# Mutating a nanobody against a winged helix protein

The target, a winged helix DNA-binding domain-containing protein: MYNELDPVLSTPVRLAVVSALIKMKQADFSYLMEITKTTQGNLSHQLKKLNEAEYIEVIKTFKGNYPHTICKLTAKGRKAFEKYVEDIKKYLHL

The starting nanobody: QVQLQESGGGLVQAGGSLRLSCAASGRTFGIDYMGWYRQAPGKERELVATIMRDGNARYADSVRGRFTIARDNAKNTVYLQMNSLNPEDTAVYYCNAIDDPYGGVYRTHYWGQGTQVTVSS

Predicted starting complex, target first:
């Protein structure tokens, strides 16, 4: 009846990151700071957790000639988010 | 926790070549980018070239076509082959390494002590 919610996605910051990446295809650290309104240390920690779960991919690239890092949602992350949405509907009586 | 040691600088005549080397030691596991910057007297330090672990590289416009950056991940070493040198290339060249797991201000820049390159006319 009530399925356990994915503990990786059951943190506001990690849920917000994955939700944003559903919509945006990719994001850098600065944008994720803006939307999550958390500290830089906490965001870095939460991205590490998402990366370890293989829900996001961290891509090293360039912006112009300079180093730049972006995140993208993986297929596994997308499926996990879709399942999370279905599971939480039961808690919300939807 | 990363140390960088440059070598290969010196005096060379215009049109000549030099090869710079930079070996990284310490906790090098997280080094995503290595590269070279330079600083001439009275100027700000500027990017020369940078290279990712996969070999993808970028160059300043002033050196494109003349300089080649290469990386040996097994030796934690980056190289800068400098061809067709001119007096404007005279500078202190600094090795750089970046630990940048997710971007943001938590990226860490490591710098060498620099090696002098002097190009005479």
């Amino acid at each position: 009846m009530y399925n356990e919610l994915d503990p990786v996605l059951s943190t506001p910051v990690r849920l917000a990151v994955v939700s944003a990446l559903i919509k945006m295809k990719q994001a850098d650290f600065s944008y994720l700071m803006e939307i999550t309104k958390t500290t830089q240390g906490n965001l870095s920690h939460q991205l590490k957790k998402l990366n370890e779960a293989e829900y996001i991919e961290v891509i090293k690239t360039f912006k112009g000639n300079y180093p730049h890092t972006i995140c993208k949602l993986t297929a596994k992350g997308r499926k996990a988010f879709e399942k999370y949405v279905e599971d939480i509907k039961k808690y919300l009586h939807l | 926790q990363v140390q960088l040691q440059e070598s290969g600088g010196g005096l060379v005549q215009a049109g000549g070549s030099l090869r710079l080397s930079c070996a990284a030691s310490g906790r090098t596991f997280g080094i995503d980018y290595m590269g070279w910057y330079r600083q001439a007297p009275g100027k700000e330090r500027e990017l020369v070239a940078t290279i990712m672990r996969d070999g993808n590289a970028r160059y300043a416009d002033s050196v494109r076509g003349r300089f080649t950056i290469a990386r040996d991940n097994a030796k934690n070493t980056v190289y800068l082959q400098m061809n067709s040198l001119n007096p404007e290339d005279t500078a202190v060249y600094y090795c750089n390494a970046i630990d940048d797991p997710y971007g943001g201000v938590y990226r860490t820049h490591y710098w060498g002590q620099g090696t002098q390159v002097t190009v005479s006319s």

The site spans a helical face of the target, including Gln40, Ser44 and Leu47, and two strands joined by a loop, running from Val58 to Thr69. Residues are numbered sequentially along each chain, not by an antibody scheme. All structures and binding effects here are computed rather than observed. Each step mutates the current lead, initially the starting nanobody.

## CDR3 and the helical face

Step 1. In CDR3, Gly103 grazes the target's Phe29 and Thr69, and Val105 packs against its Gln40. What do G103V and V105S do?

Result: Predicted binding is reduced. Val103 meets the target's Phe29 and Ser44, but Ser105 only brushes Ser30. The binder's Asp100 loses its hydrogen bond to Thr69 and Tyr106 leaves Ser44, suggesting that the loop shifts.

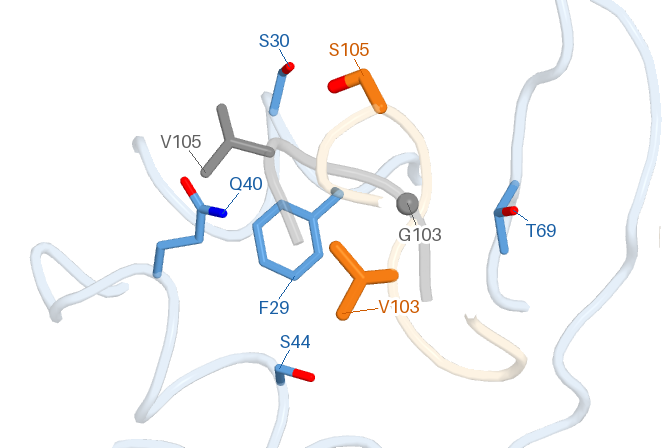
G103V and V105S near target Phe29, Gln40 and Ser44, with old side chains gray, new ones orange and target residues blue. In every panel, a dashed line is a polar contact in that particular model; the description keeps to bonds found in a majority of the models.

## Along the strands and their loop

Step 2. Tyr33 in CDR1 lies against the target's Lys60, Phe62 and Pro67 and hydrogen-bonds to the backbone of Thr61 and His68. Thr50 in CDR2 also touches Phe62. How do Y33F and T50K fare?

Result: Predicted binding is sharply reduced, and no reliable complex emerges. Either the missing hydroxyl or a charge crowded against Phe62 could be responsible.

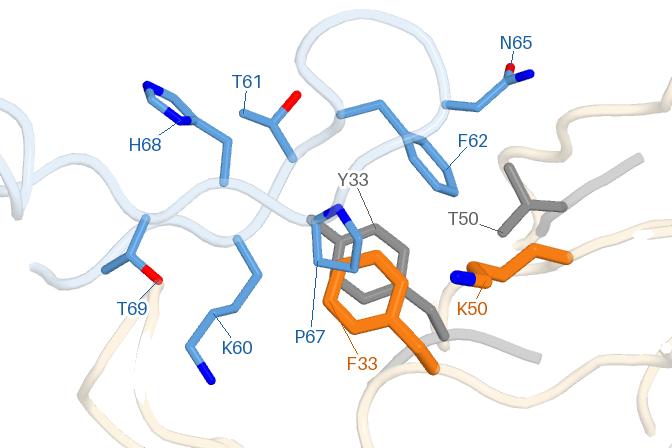
Y33F and T50K beside target Lys60, Phe62 and Pro67.

Step 3. In CDR2, Arg58 rests on the target's Phe62 and Asn65, while the backbone of Tyr59 hydrogen-bonds to Asn65. What follows from R58Y and Y59L?

Result: The pair greatly reduces predicted binding, leaving the pose uncertain. A rigid ring may fit this edge less well than arginine's flexible chain.

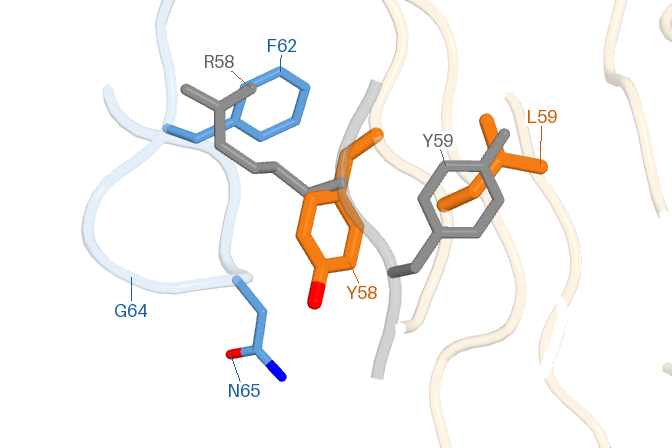
R58Y and Y59L near target Phe62, Gly64 and Asn65.

Step 4. Asp32 in CDR1 forms a salt bridge with the target's Lys60, and Arg107 in CDR3 hydrogen-bonds to the backbone of its Pro67. What happens with D32S and R107Y?

Result: Predicted binding is reduced. Tyr107 keeps the hydrogen bond, but Ser32 touches Lys60 without pairing its charge, a plausible cost. CDR3 also loses packing against the target's Gln40 and Ser44.

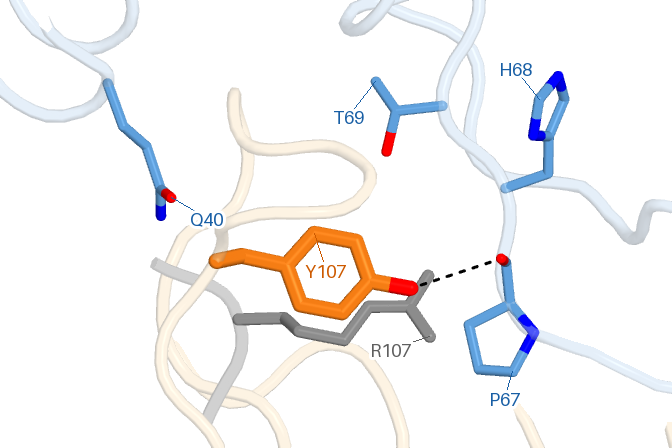
R107Y near target Gln40, Pro67 and His68.

Step 5. CDR2 covers the target's Phe62 with Thr50 and Met52, the latter also reaching Lys60 and Thr61. What is the effect of T50W and M52E?

Result: A large reduction in predicted binding follows, with no dependable pose. Tryptophan may be too bulky here, and glutamate may be poorly hydrated against an aromatic ring.

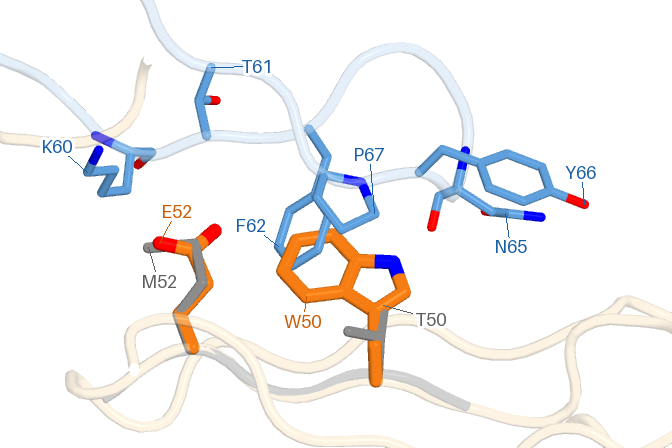
T50W and M52E overlaid on the earlier design's pose, near target Lys60 and Phe62.

## Across strands and helix

Step 6. The binder's Tyr33 bridges the two strands, and Tyr106 in CDR3 packs against the target's Gly41 and Ser44. How do Y33N and Y106F compare with the current lead?

Result: Predicted binding is much reduced, and the nanobody cannot be placed with confidence. Asparagine is probably too short to replace the ring's packing, although Phe106 could share the blame.

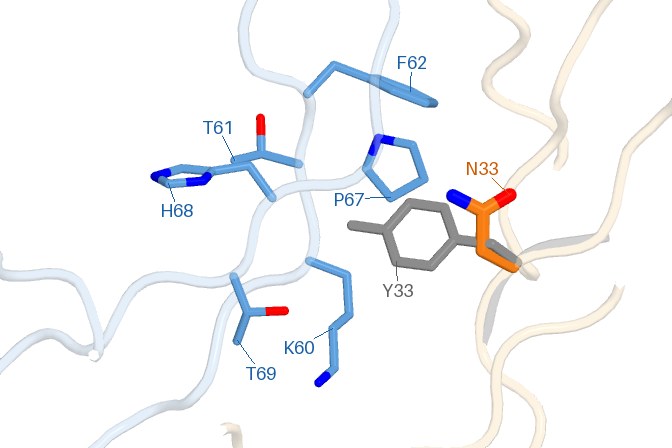
Y33N overlaid on the earlier design's pose, near target Lys60, Phe62 and Pro67.

Step 7. The binder's Met52 contacts target residues Lys60 to Phe62, while its Tyr106 sits on the helix. What do M52T and Y106E bring?

Result: Predicted binding is improved, and both mutations enter the current lead. The smaller Thr52 still packs against Lys60 and Phe62, and Glu106 hydrogen-bonds to the target's Ser44. A carboxylate suits serine's hydroxyl, but either mutation could supply the gain.

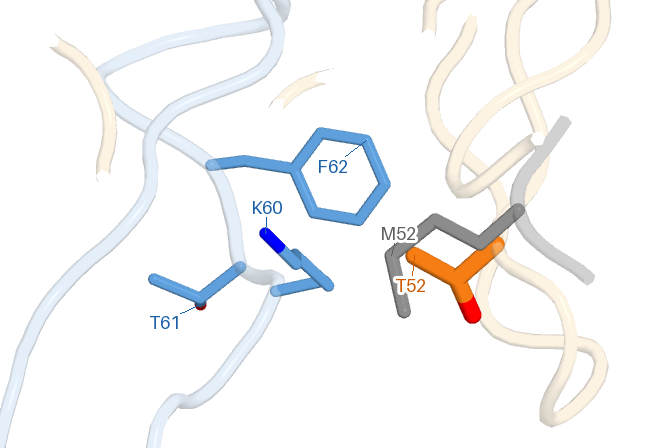
M52T beside target Lys60, Thr61 and Phe62.

Step 8. Tyr102 in CDR3 nestles against the target's Leu47, Lys48 and Val58, and the binder's Asp32 pairs with Lys60. What comes of D32S and Y102G?

Result: Predicted binding is heavily reduced, without a trustworthy pose. Removing both a salt bridge and a ring from a largely hydrophobic patch probably costs two anchors.

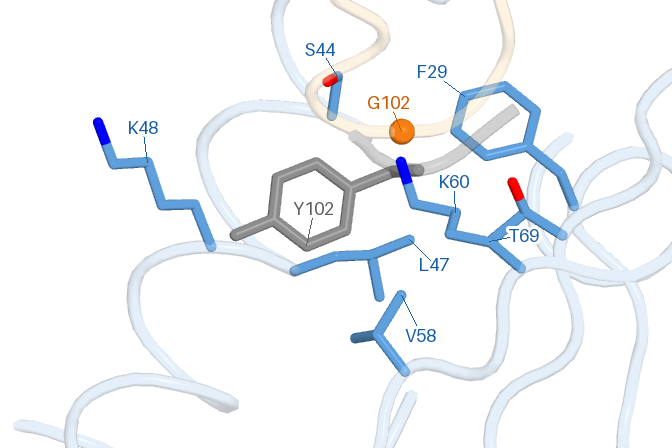
Y102G near target Leu47, Lys48 and Val58.

Step 9. The binder's Thr52 touches the target's Lys60 and Phe62, and its Tyr102 lies between helix and strand. What about T52E and Y102F?

Result: This pair strongly reduces predicted binding and yields no credible complex. Glu52 also appears in step 5, making it a suspect despite the nearby lysine. The tyrosine hydroxyl may matter too.

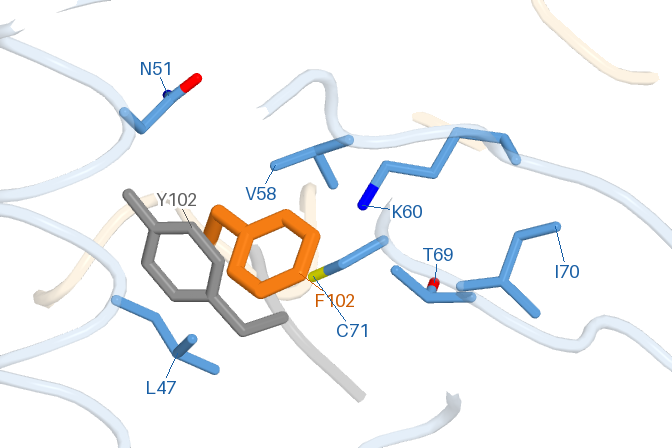
Y102F overlaid on the earlier design's pose, near target Leu47, Asn51 and Val58.

Step 10. Asp100 in CDR3 hydrogen-bonds to the target's Thr69 and, through its backbone, to Lys60. Nearby, Tyr102 covers the target's Leu47. How do D100K and Y102W perform?

Result: Predicted binding is greatly reduced, and the pose is unresolved. The new lysine may be repelled by Lys60, while tryptophan may overfill the tyrosine's space.

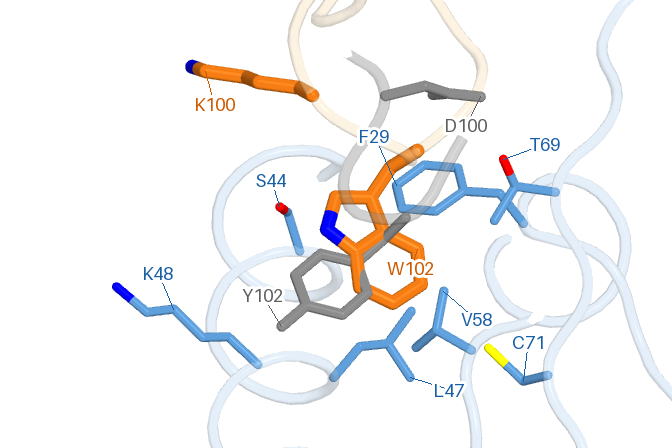
D100K and Y102W near target Leu47, Val58 and Thr69.

Step 11. In the current lead, Thr50 packs against the target's Phe62 and Pro67, and Asp100 bonds to its Lys60 and Thr69. What do T50N and D100T change?

Result: The reduction in predicted binding is large. Asn50 loses Pro67, and Thr100 trades the Thr69 bond for another to Lys60. Although the binder's Glu106 gains Gln40, its framework Leu47 loses Tyr66, Thr52 loses Lys60 and Arg58 loses Asn65. The grip on the strands apparently loosens.

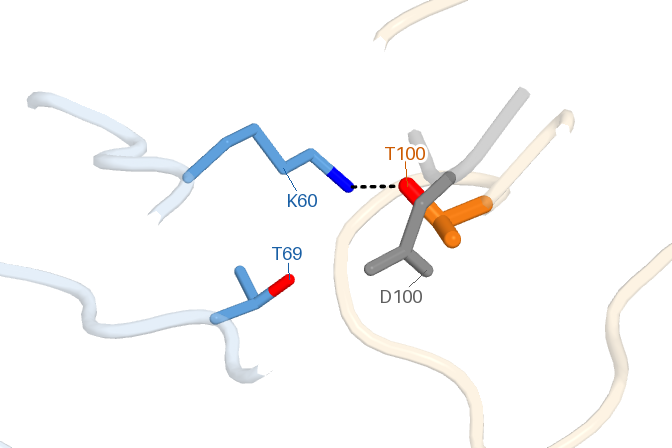
D100T beside target Lys60 and Thr69.

Step 12. In CDR3, Tyr102 meets the target's Leu47, Lys48 and Val58, whereas Gly104 just skims its Phe29. What happens with Y102T and G104R?

Result: Predicted binding is sharply reduced. Thr102 moves to the target's Phe29 and Ser44, while Arg104 packs against Phe29 and hydrogen-bonds to Ser30 and Gln40. These additions seemingly cannot offset the vacated patch and lost contacts with the target's Lys60, Asn65 and Tyr66.

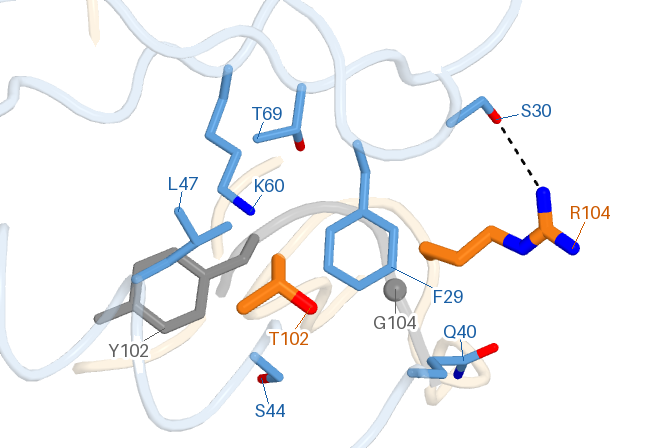
Y102T and G104R near target Phe29, Ser30, Gln40 and Leu47.

## Around the target's Phe62

Step 13. The binder's Thr50 touches the target's Phe62 and Pro67, and the backbone of its Tyr59 bonds to Asn65. How do T50M and Y59T fare?

Result: Together they improve predicted binding and are carried forward. Met50 retains both partners, while Thr59 has only marginal contact with Asn65. Flexible, nonpolar methionine may fit the two rings better, though the contacts alone do not explain the gain.

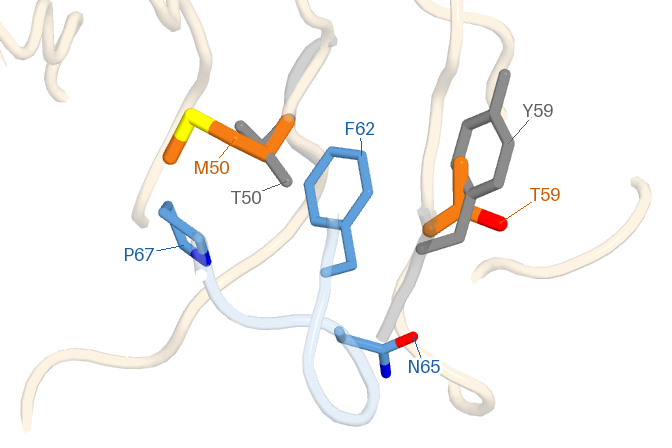
T50M and Y59T near target Phe62, Asn65 and Pro67.

Step 14. The binder's Tyr33 packs against target residues Lys60 to Phe62 and Pro67, and its Arg58 against Phe62 and Asn65. What follows from Y33R and R58K?

Result: Predicted binding is much reduced, with no convincing pose. Arg33 would put positive charge near Lys60 in place of an aromatic ring, and Lys58 lacks arginine's flat packing surface. Either could hurt.

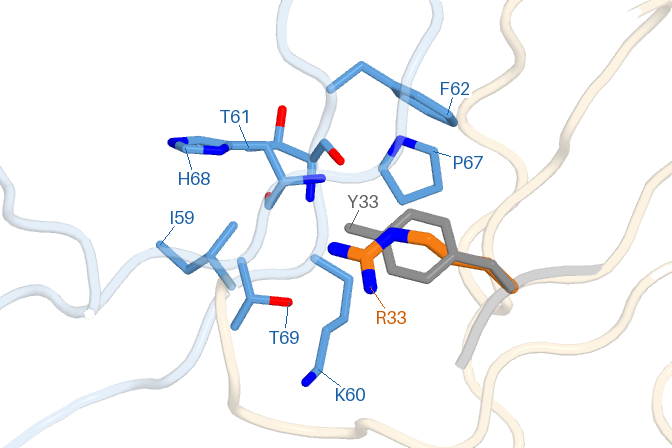
Y33R overlaid on the earlier design's pose, near target Lys60, Phe62 and His68.

Step 15. The binder's Tyr33 hydrogen-bonds to the backbone of the target's Thr61 and His68, and its Thr59 grazes Asn65. What do Y33F and T59Y do?

Result: Predicted binding is essentially unchanged, so the current lead stays. Phe33 loses those bonds but still packs against Lys60, Phe62 and Pro67, while Tyr59 restores the backbone bond to Asn65. The effects may cancel, or the ring may matter more than its hydroxyl. This points toward T50K as the main problem in step 2.

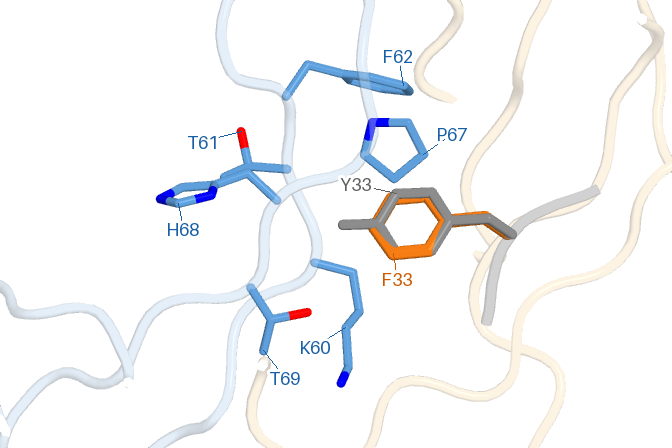
Y33F among target Lys60, Thr61, Phe62, Pro67 and His68.

## CDR3 beside the target's Gln40

Step 16. In CDR3, Val105 packs against the target's Gln40, while His109 makes no lasting contact. What is the effect of V105P and H109Q?

Result: Predicted binding is improved, and both mutations are kept. Pro105 packs against Phe29 as well as Gln40, and Gln109 still has no steady partner. The binder's Tyr102 exchanges Phe29 for Asn51, and Arg107 loses its bond to Pro67. Proline may stiffen the loop in a useful shape, although an indirect effect of Gln109 is possible.

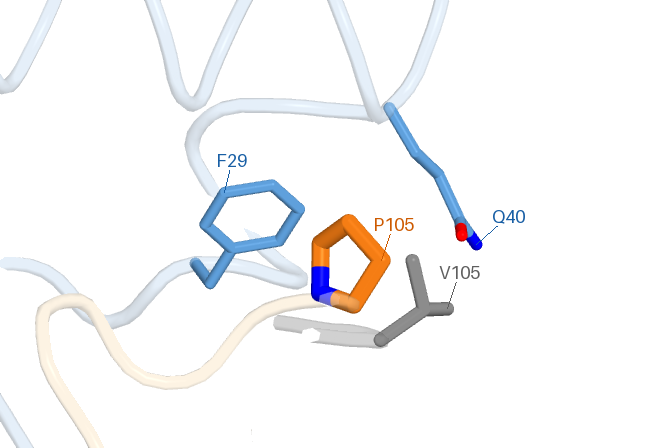
V105P beside target Phe29 and Gln40.

## What this target wants

The best design carries T50M, M52T, Y59T, V105P, Y106E and H109Q. Its modelled interface is confident, and its predicted binding is greatly improved over the start.

Its sequence: QVQLQESGGGLVQAGGSLRLSCAASGRTFGIDYMGWYRQAPGKERELVAMITRDGNARTADSVRGRFTIARDNAKNTVYLQMNSLNPEDTAVYYCNAIDDPYGGPERTQYWGQGTQVTVSS

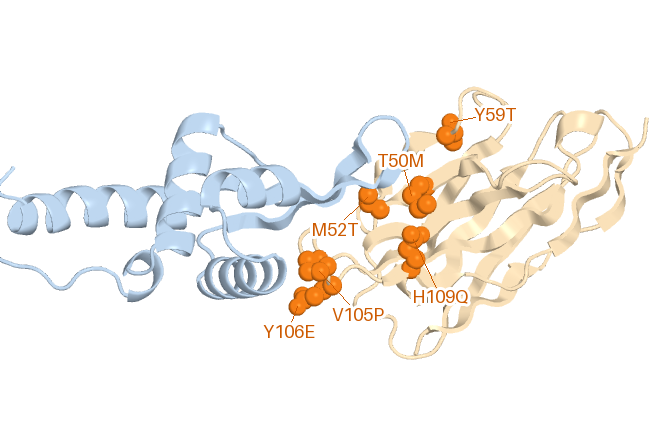
The whole final complex, with the target pale blue, the binder pale orange and side chains that differ from the start as orange spheres.

Because the mutations come in pairs, preferences at single positions are inferences. Along the strands, the predictions favor an aromatic ring at binder position 33 and aspartates at 32 and 100, engaging the target's Lys60 and Thr69. Around its Phe62, they favor flexible, nonpolar Met50, compact Thr52 and Arg58. The binder's Leu47 and Ile98 add packing against target residues Asn65 to Pro67.

On the helical face, the predictions favor Tyr102 against the target's Leu47, Lys48, Asn51 and Val58, Pro105 against Phe29 and Gln40, and Glu106 as a hydrogen-bond partner for Ser44.

They disfavor designs with charged or very bulky side chains at binder position 50, glutamate at 52, a nonaromatic residue at 33, or any tested replacement of Asp32, Arg58, Asp100 or Tyr102. Extra contacts near the target's Phe29 do not appear to compensate for losing these anchors.